Engineer: The target is a DUF1840 domain-containing protein from Betaproteobacteria.

Target sequence: MLITFKSATNADLIMHEKSGKEILLLLGKNPDEARGIITVEQLPGAVATLQQATAAEKASSSETATSPSETEPDDEPPVSLAQRAAPFIDMLERAIKAGNPVLWGV

Starting minibinder sequence: SRAEAEMYSRMFMALSGGKDAEGNRKYLAVVRLIRESPLIRRKFGRFLVRVMGFSPRDVERVFRIEERRAAEILA

Backbone model:
Amino acid sequence: MLITFKSATNADLIMHEKSGKEILLLLGKNPDEARGIITVEQLPGAVATLQQATAAEKASSSETATSPSETEPDDEPPVSLAQRAAPFIDMLERAIKAGNPVLWGV
Amino acid sequence: SRAEAEMYSRMFMALSGGKDAEGNRKYLAVVRLIRESPLIRRKFGRFLVRVMGFSPRDVERVFRIEERRAAEILA
């Protein structure tokens, strides 16, 4: 199932339900609600929250060593919250500049 | 590779980017690339499954949605 995020100055962002609900949970939203909103006032906090969550997940997933080897090529798939959330963060940042909320379920 | 993953991430962000003239140009360019390059379509589809968590069936649904929107922009 897909979740579509909308903002007046952006093309729709289509995400898989699992990824979309993960982001909504991080933002303190109820992912079981069919519809919701991030208001213009809430946008900067939402960006900060997601950026902090991506940084925290990256630190946790690198538990074996925090000094990445300069010779560490693509030996592990980069399936991370940062990659999954990047399009959503971009939408939030554009919405801040434009002064528009972000909605879904509508 | 990392460079390819970054390219596909940029492509996906272009599909959800701004609606201004520059955003529409990027949007249409990505849809055209996916339509005209079976290799890119396949690799971008894999990125959507692996990184964005789409099911393989939902990837084709996304492509149909984006192609329809691109046609509406051009109309």

Analyst: All structures and effects on binding here are computed predictions, not laboratory measurements.

Engineer: In the binder's first helix, Ser16 rests against target Leu13, and its backbone hydrogen-bonds to target Asn10. Is predicted binding enhanced by the S16M mutant?

Analyst: No, it is greatly diminished, and the binder has no reliable placement on the target. Methionine could suit a leucine neighbour chemically, so the trouble may be its length.

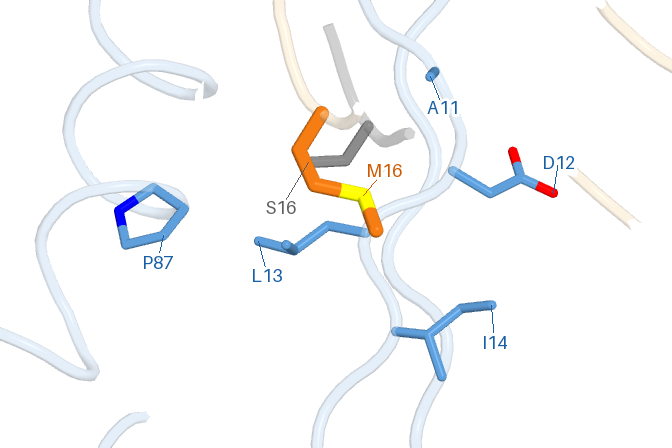
S16M, with the old side chain gray, the new one orange, and target Ala11, Asp12, Leu13, Ile14 and Pro87 blue. The close-ups each come from a single predicted structure, whose polar contacts are dashed; the description keeps to bonds found in a majority of the models.

Engineer: Ser1, at the binder's tip, makes no lasting contact with the target. What happens to predicted affinity when S1F is introduced?

Analyst: It falls below that of the starting design. Phenylalanine finds no steady partner either, so the contacts don't explain the loss.

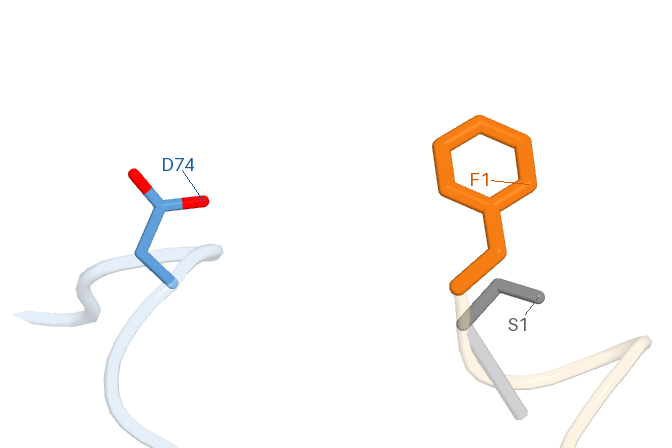
S1F, shown with target Asp74.

Engineer: S16L replaces the binder serine beside target Asn10 and Leu13 with leucine. Is this mutant modelled as a weaker or stronger partner?

Analyst: Much weaker, it appears, and its bound position is uncertain. As with methionine, a larger hydrophobic side chain probably lacks room here.

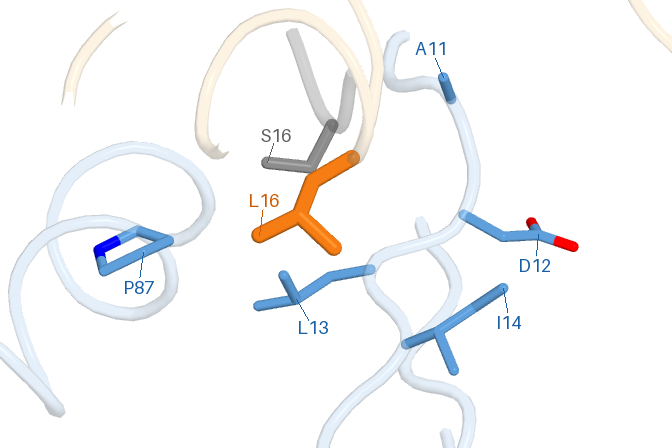
S16L laid onto the starting design's pose, with target Ala11, Asp12, Leu13, Ile14 and Pro87.

Engineer: Binder Gly17, in the loop after the first helix, shares a backbone hydrogen bond with target Ala11. Does G17Y enhance predicted binding?

Analyst: No, it diminishes sharply, and no dependable complex emerges. Glycine allows backbone angles that other residues disfavor, and the pairing with Ala11 may need that freedom.

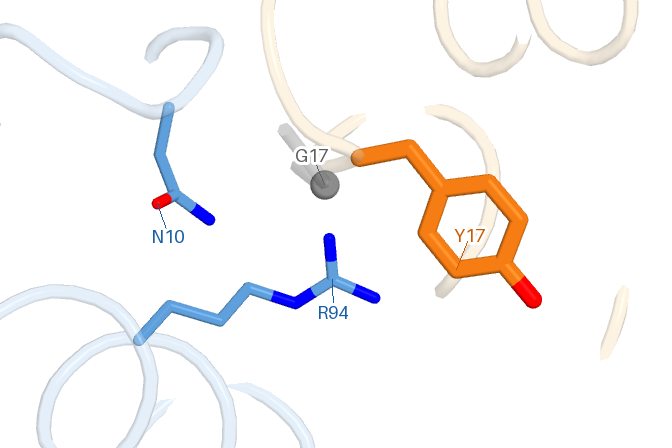
G17Y, shown with target Asn10 and Arg94.

Engineer: In the binder's third helix, Arg50 grazes target Pro77 and Val79, while Ile65 in the fourth lies against target Ile14. What happens to computed affinity with R50V and I65L together?

Analyst: It falls, and the docking becomes uncertain. Valine removes a charge and suits helices less well, while leucine may fit Ile14 differently. Either substitution could be responsible.

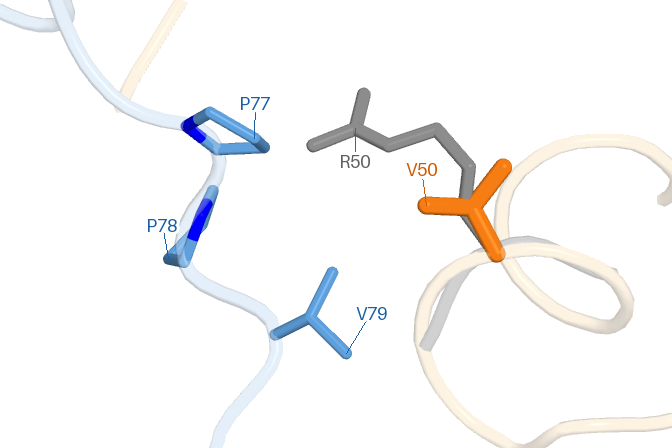
R50V laid onto the starting design's pose, with target Pro77, Pro78 and Val79.

Engineer: Binder Val51, in the third helix, contacts target Gln83, and Gly53 in the following loop brushes target His16 and Ser19. Do V51I and G53I together make a weaker or stronger partner?

Analyst: A far weaker one, by prediction, with no trustworthy placement. A branched side chain may strain the turn at glycine, though extra bulk at position 51 could also contribute.

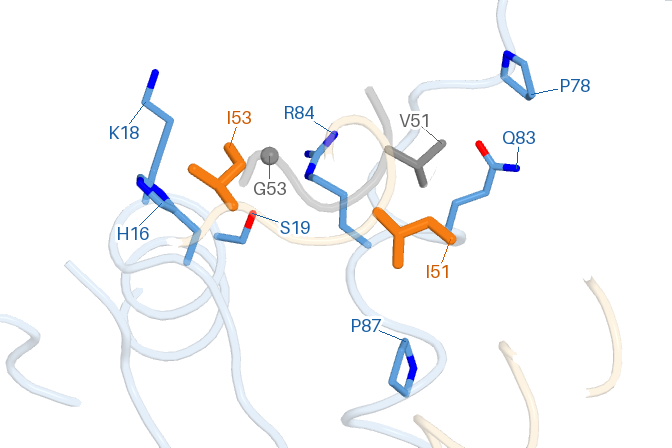
V51I and G53I laid onto the starting design's pose, with target residues including His16, Ser19, Gln83 and Arg84.

Engineer: Phe12, in the binder's first helix, lies against target Leu13 and Pro87, and binder Ser16 meets target Asn10 and Leu13. Is binding enhanced by F12Y with S16N?

Analyst: No, predicted binding is diminished, and the arrangement of the chains is unclear. Even polar asparagine may be too large at position 16, but its effect can't be separated from that of tyrosine's added hydroxyl.

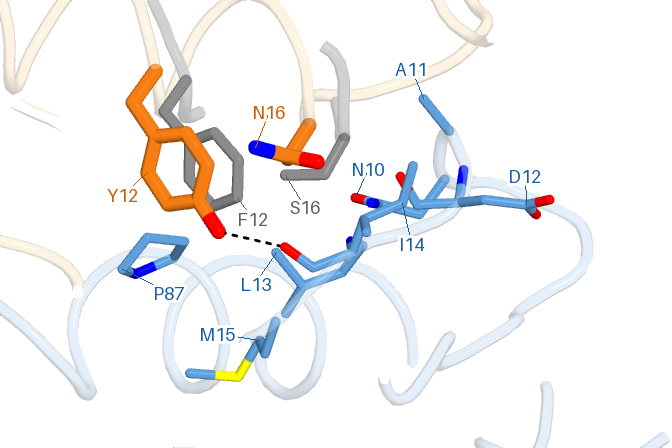
F12Y and S16N, with target residues including Asn10, Leu13, Met15 and Pro87.

Engineer: Phe54, in the loop before the binder's fourth helix, nestles against target Leu2, Ile14, Met15 and His16. What happens to affinity with F54Y?

Analyst: It is predicted to fall. Tyrosine keeps Leu2 and hydrogen-bonds to the Ile14 backbone, but loses the rest of the packing. Satisfying the hydroxyl may shift the ring, at a cost the new bond doesn't repay.

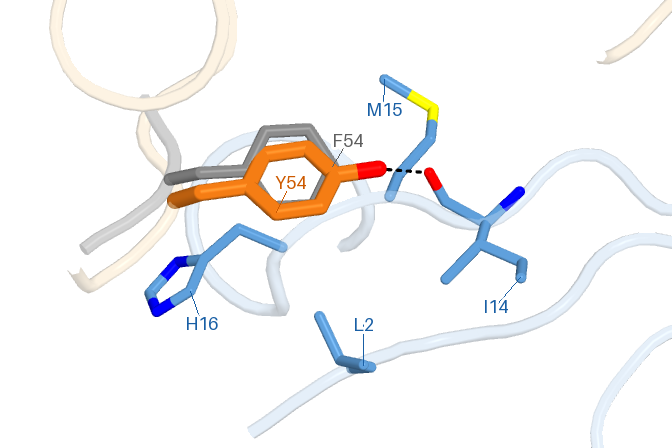
F54Y, shown with target Leu2, Ile14, Met15 and His16.

Engineer: Met52, ending the binder's third helix, leans on target Arg84 and Pro87, with a backbone hydrogen bond to target Ser19. Binder Gly53 skims target His16 and Ser19. Is the mutant with M52K and G53Y weaker or stronger?

Analyst: Weaker, the prediction suggests. Lys52 keeps only the Ser19 bond. Tyr53 takes over the packing and hydrogen-bonds to the target backbone at His16, Gln83 and Arg84, while binder Val51 and Val62 gain target Val79 and Leu2, respectively. These gains don't explain the decline; trading hydrophobic methionine for a charge may outweigh them.

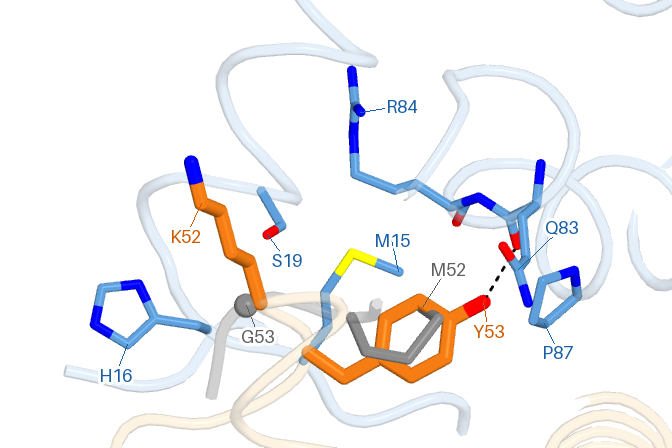
M52K and G53Y, with target Met15, His16, Ser19, Gln83, Arg84 and Pro87.

Engineer: G17Q puts glutamine in place of the binder's loop glycine that pairs with target Ala11. Does that enhance computed binding?

Analyst: No, it is greatly diminished, with no convincing bound arrangement. A flexible polar residue fares like tyrosine, which suggests a need for glycine itself.

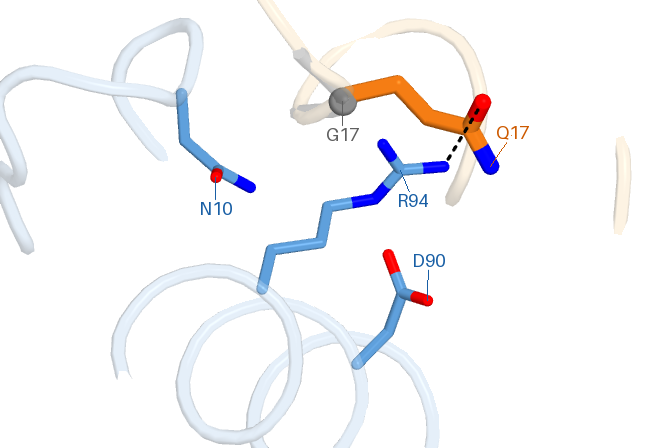
G17Q, shown with target Asn10, Asp90 and Arg94.

Engineer: What happens to affinity when S16F replaces the binder serine next to target Asn10 and Leu13?

Analyst: Predicted affinity falls steeply, and the binder can't be placed reliably. Methionine, leucine and phenylalanine all point to a tight space where the helix meets the target strand. The starting sequence remains the best design so far.

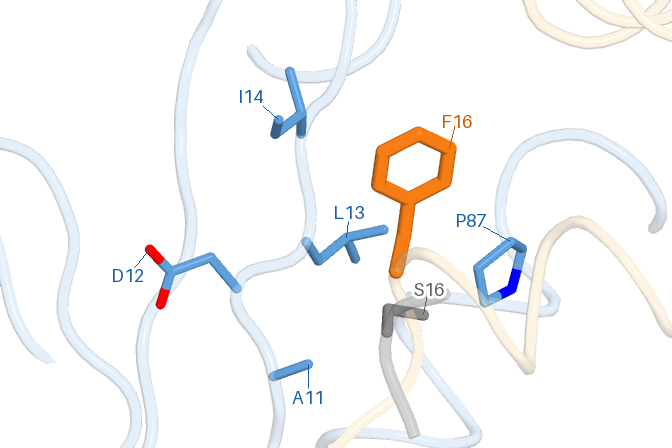
S16F laid onto the starting design's pose, with target Ala11, Asp12, Leu13, Ile14 and Pro87.

Engineer: Binder Ser55, in the loop beside Phe54, only just reaches target His16. Is the S55E mutant a weaker or stronger partner?

Analyst: Stronger, it appears from the prediction. Glutamate settles against His16, probably because its longer side chain spans the gap. No salt bridge is evident, so a role for charge is uncertain. S55E is carried forward.

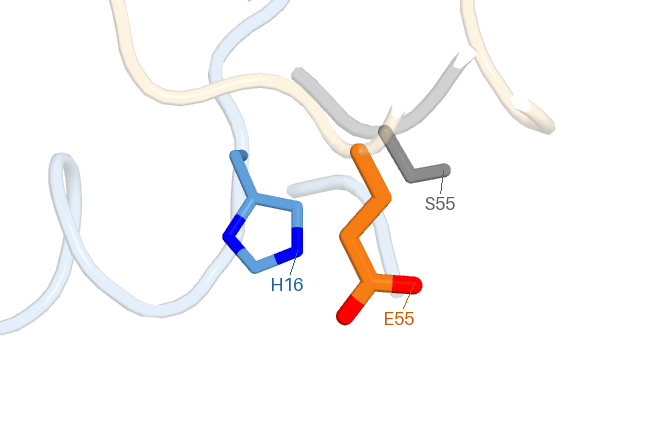
S55E, shown with target His16.

Engineer: Glu66, in the binder's fourth helix, has only glancing contact with target Ile14. Is binding enhanced by adding E66W?

Analyst: Yes, predicted binding is enhanced. Trp66 and binder Val62 both now press against Ile14, although binder Ala5 loses contact with target Pro77, and binder Phe54 with target His16. An aromatic ring likely covers the hydrophobic isoleucine better than a carboxylate does. The best design so far now carries S55E and E66W.

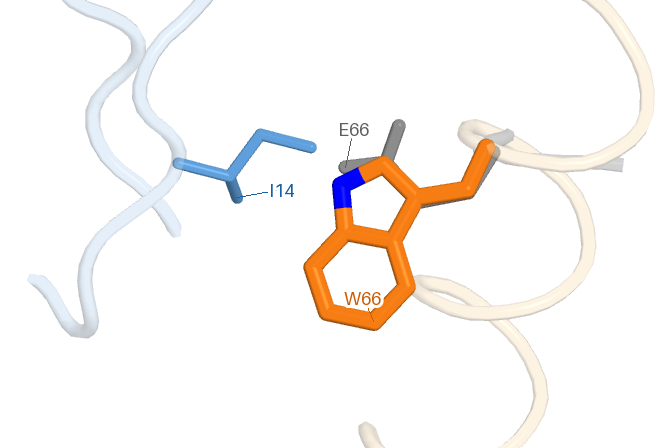
E66W, shown with target Ile14.

Engineer: In that design, Ala5 of the first helix has no stable target contact. What happens to affinity when A5E is introduced?

Analyst: Computed affinity holds about steady. Glutamate merely brushes target Gln83, probably too lightly to matter, and the substitution isn't kept.

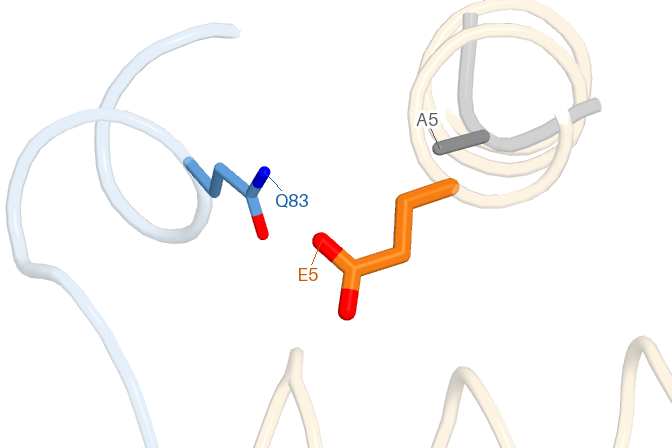
A5E, shown with target Gln83.

Engineer: The binder's loop residue Phe54 now sits against target Leu2, Ile14 and Met15. Is F54M expected to make a weaker or stronger partner?

Analyst: Weaker, it appears. Methionine only grazes target Ile14 and His16, and binder Arg61 loses target Leu2, though binder Val51 gains target Val79. Taken with F54Y, this suggests the site prefers a flat, wholly nonpolar ring. Phe54 stays.

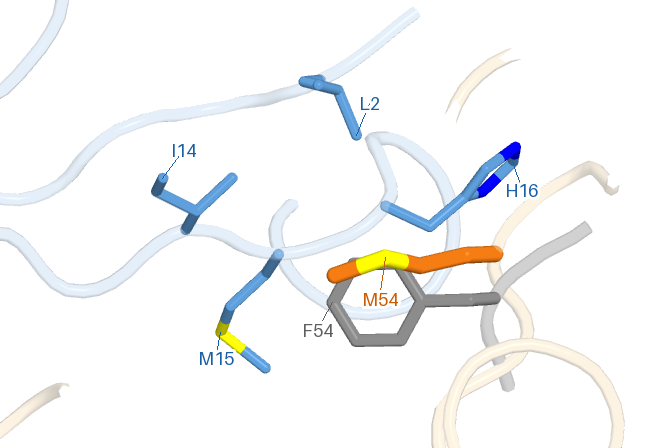
F54M, shown with target Leu2, Ile14, Met15 and His16.

Engineer: A5Y puts a large ring on the binder's first helix, where alanine lacks a steady partner. Does it enhance binding?

Analyst: No, predicted binding is essentially unaltered. Tyrosine lies against target Pro77 and Gln83 and hydrogen-bonds to the latter. The contacts don't explain why this brings no gain, and Ala5 stays.

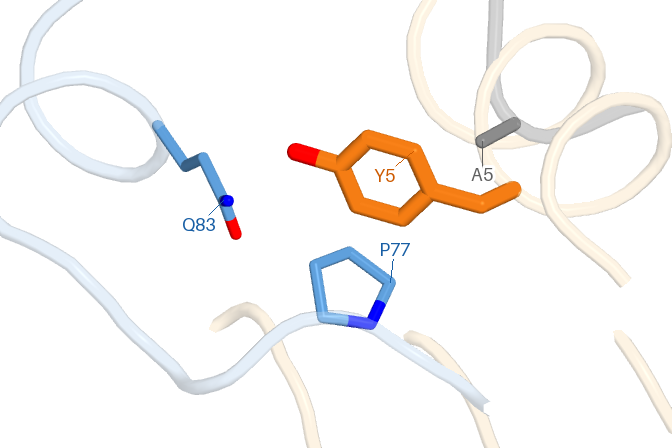
A5Y, shown with target Pro77 and Gln83.

Engineer: Val62, in the binder's fourth helix, touches target Leu2 and Ile14. What happens to modelled affinity with V62W?

Analyst: It drops sharply, leaving no credible placement. Valine probably fills the available space already, so tryptophan would push the helix away from the target strands.

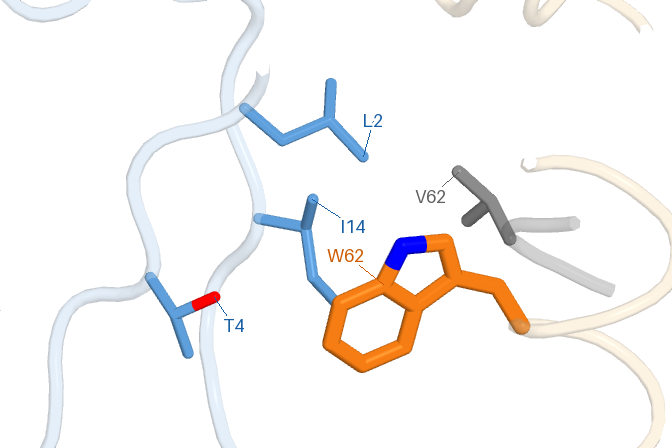
V62W, shown with target Leu2, Thr4 and Ile14.

Engineer: Further along that helix, binder Trp66 covers target Ile14. Is the W66Y mutant predicted to be weaker or stronger?

Analyst: Apparently neither. Tyrosine scarcely reaches Ile14, and binder Met52 loses its packing against target Pro87. Close contact from position 66 may therefore be dispensable, and the earlier gain may partly reflect removing glutamate. Trp66 is retained.

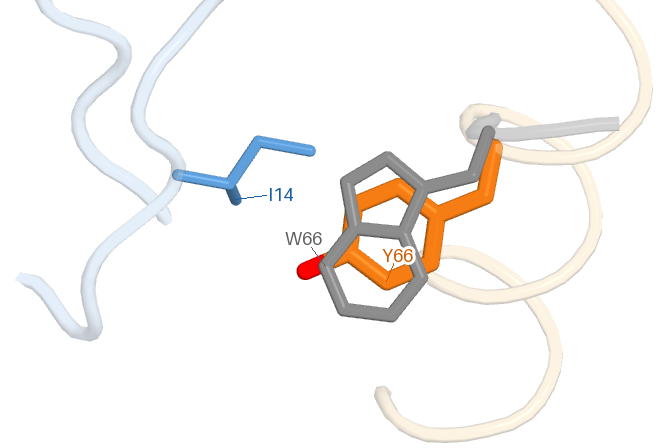
W66Y, shown with target Ile14.

Engineer: Binder Phe12, in the first helix, contacts target Leu13 and Pro87, and Arg61, in the fourth, contacts target Leu2. Is binding enhanced by F12S with R61E?

Analyst: Yes, predicted binding is enhanced, and both are kept. Ser12 only skims Pro87, while Glu61 still rests on Leu2. Binder Ser9 gains a hydrogen bond to target Gln83, and binder Met13 and Met52 gain packing against target Ala86 and Gln83, respectively. Binder Trp66 loses its packing against target Ile14. Removing the ring may let the first helix settle differently, but the charge reversal could matter too, so neither substitution alone gets the credit.

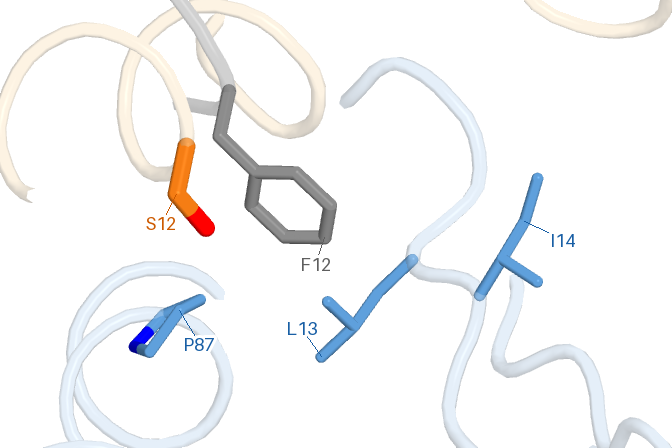
F12S, shown with target Leu13, Ile14 and Pro87.

Engineer: Which design is best overall?

Analyst: The one combining F12S, S55E, R61E and E66W. It is predicted to bind far better than the start, with a confidently modelled interface.

Final sequence: SRAEAEMYSRMSMALSGGKDAEGNRKYLAVVRLIRESPLIRRKFGRFLVRVMGFEPRDVEEVFRIWERRAAEILA

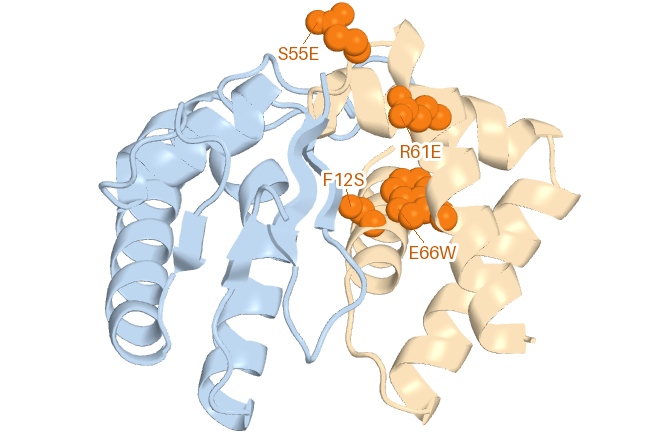
The whole final complex, with the target pale blue, the binder pale orange, and side chains that differ from the start as orange spheres.

Engineer: What does this target want from a binder?

Analyst: The predictions favor well-fitted hydrophobic cover over target Leu2 and Ile14, supplied by binder Phe54, Val62 and Ile65. Around that patch, they favor glutamate at binder position 55, reaching target His16, and tryptophan or tyrosine at 66.

Along target Thr9 to Ala11, they favor backbone hydrogen bonds from binder Ser16, Gly17 and Lys19, with small serine at 16 and glycine at 17. Against the target helix from Gln83 to Asp90, the favored design uses nonpolar Met13, Val51 and Met52, plus a hydrogen bond from Ser9. Its Arg50 forms a salt bridge with target Asp75, and its Ser12 and Glu61 are supported only as a pair.

On the binder, the predictions disfavor bulk at 16 and 62, replacing Gly17, and tyrosine or methionine at 54. Large residues at 53 also look risky, though they appear only alongside other substitutions. Added contacts alone don't reliably improve predicted binding.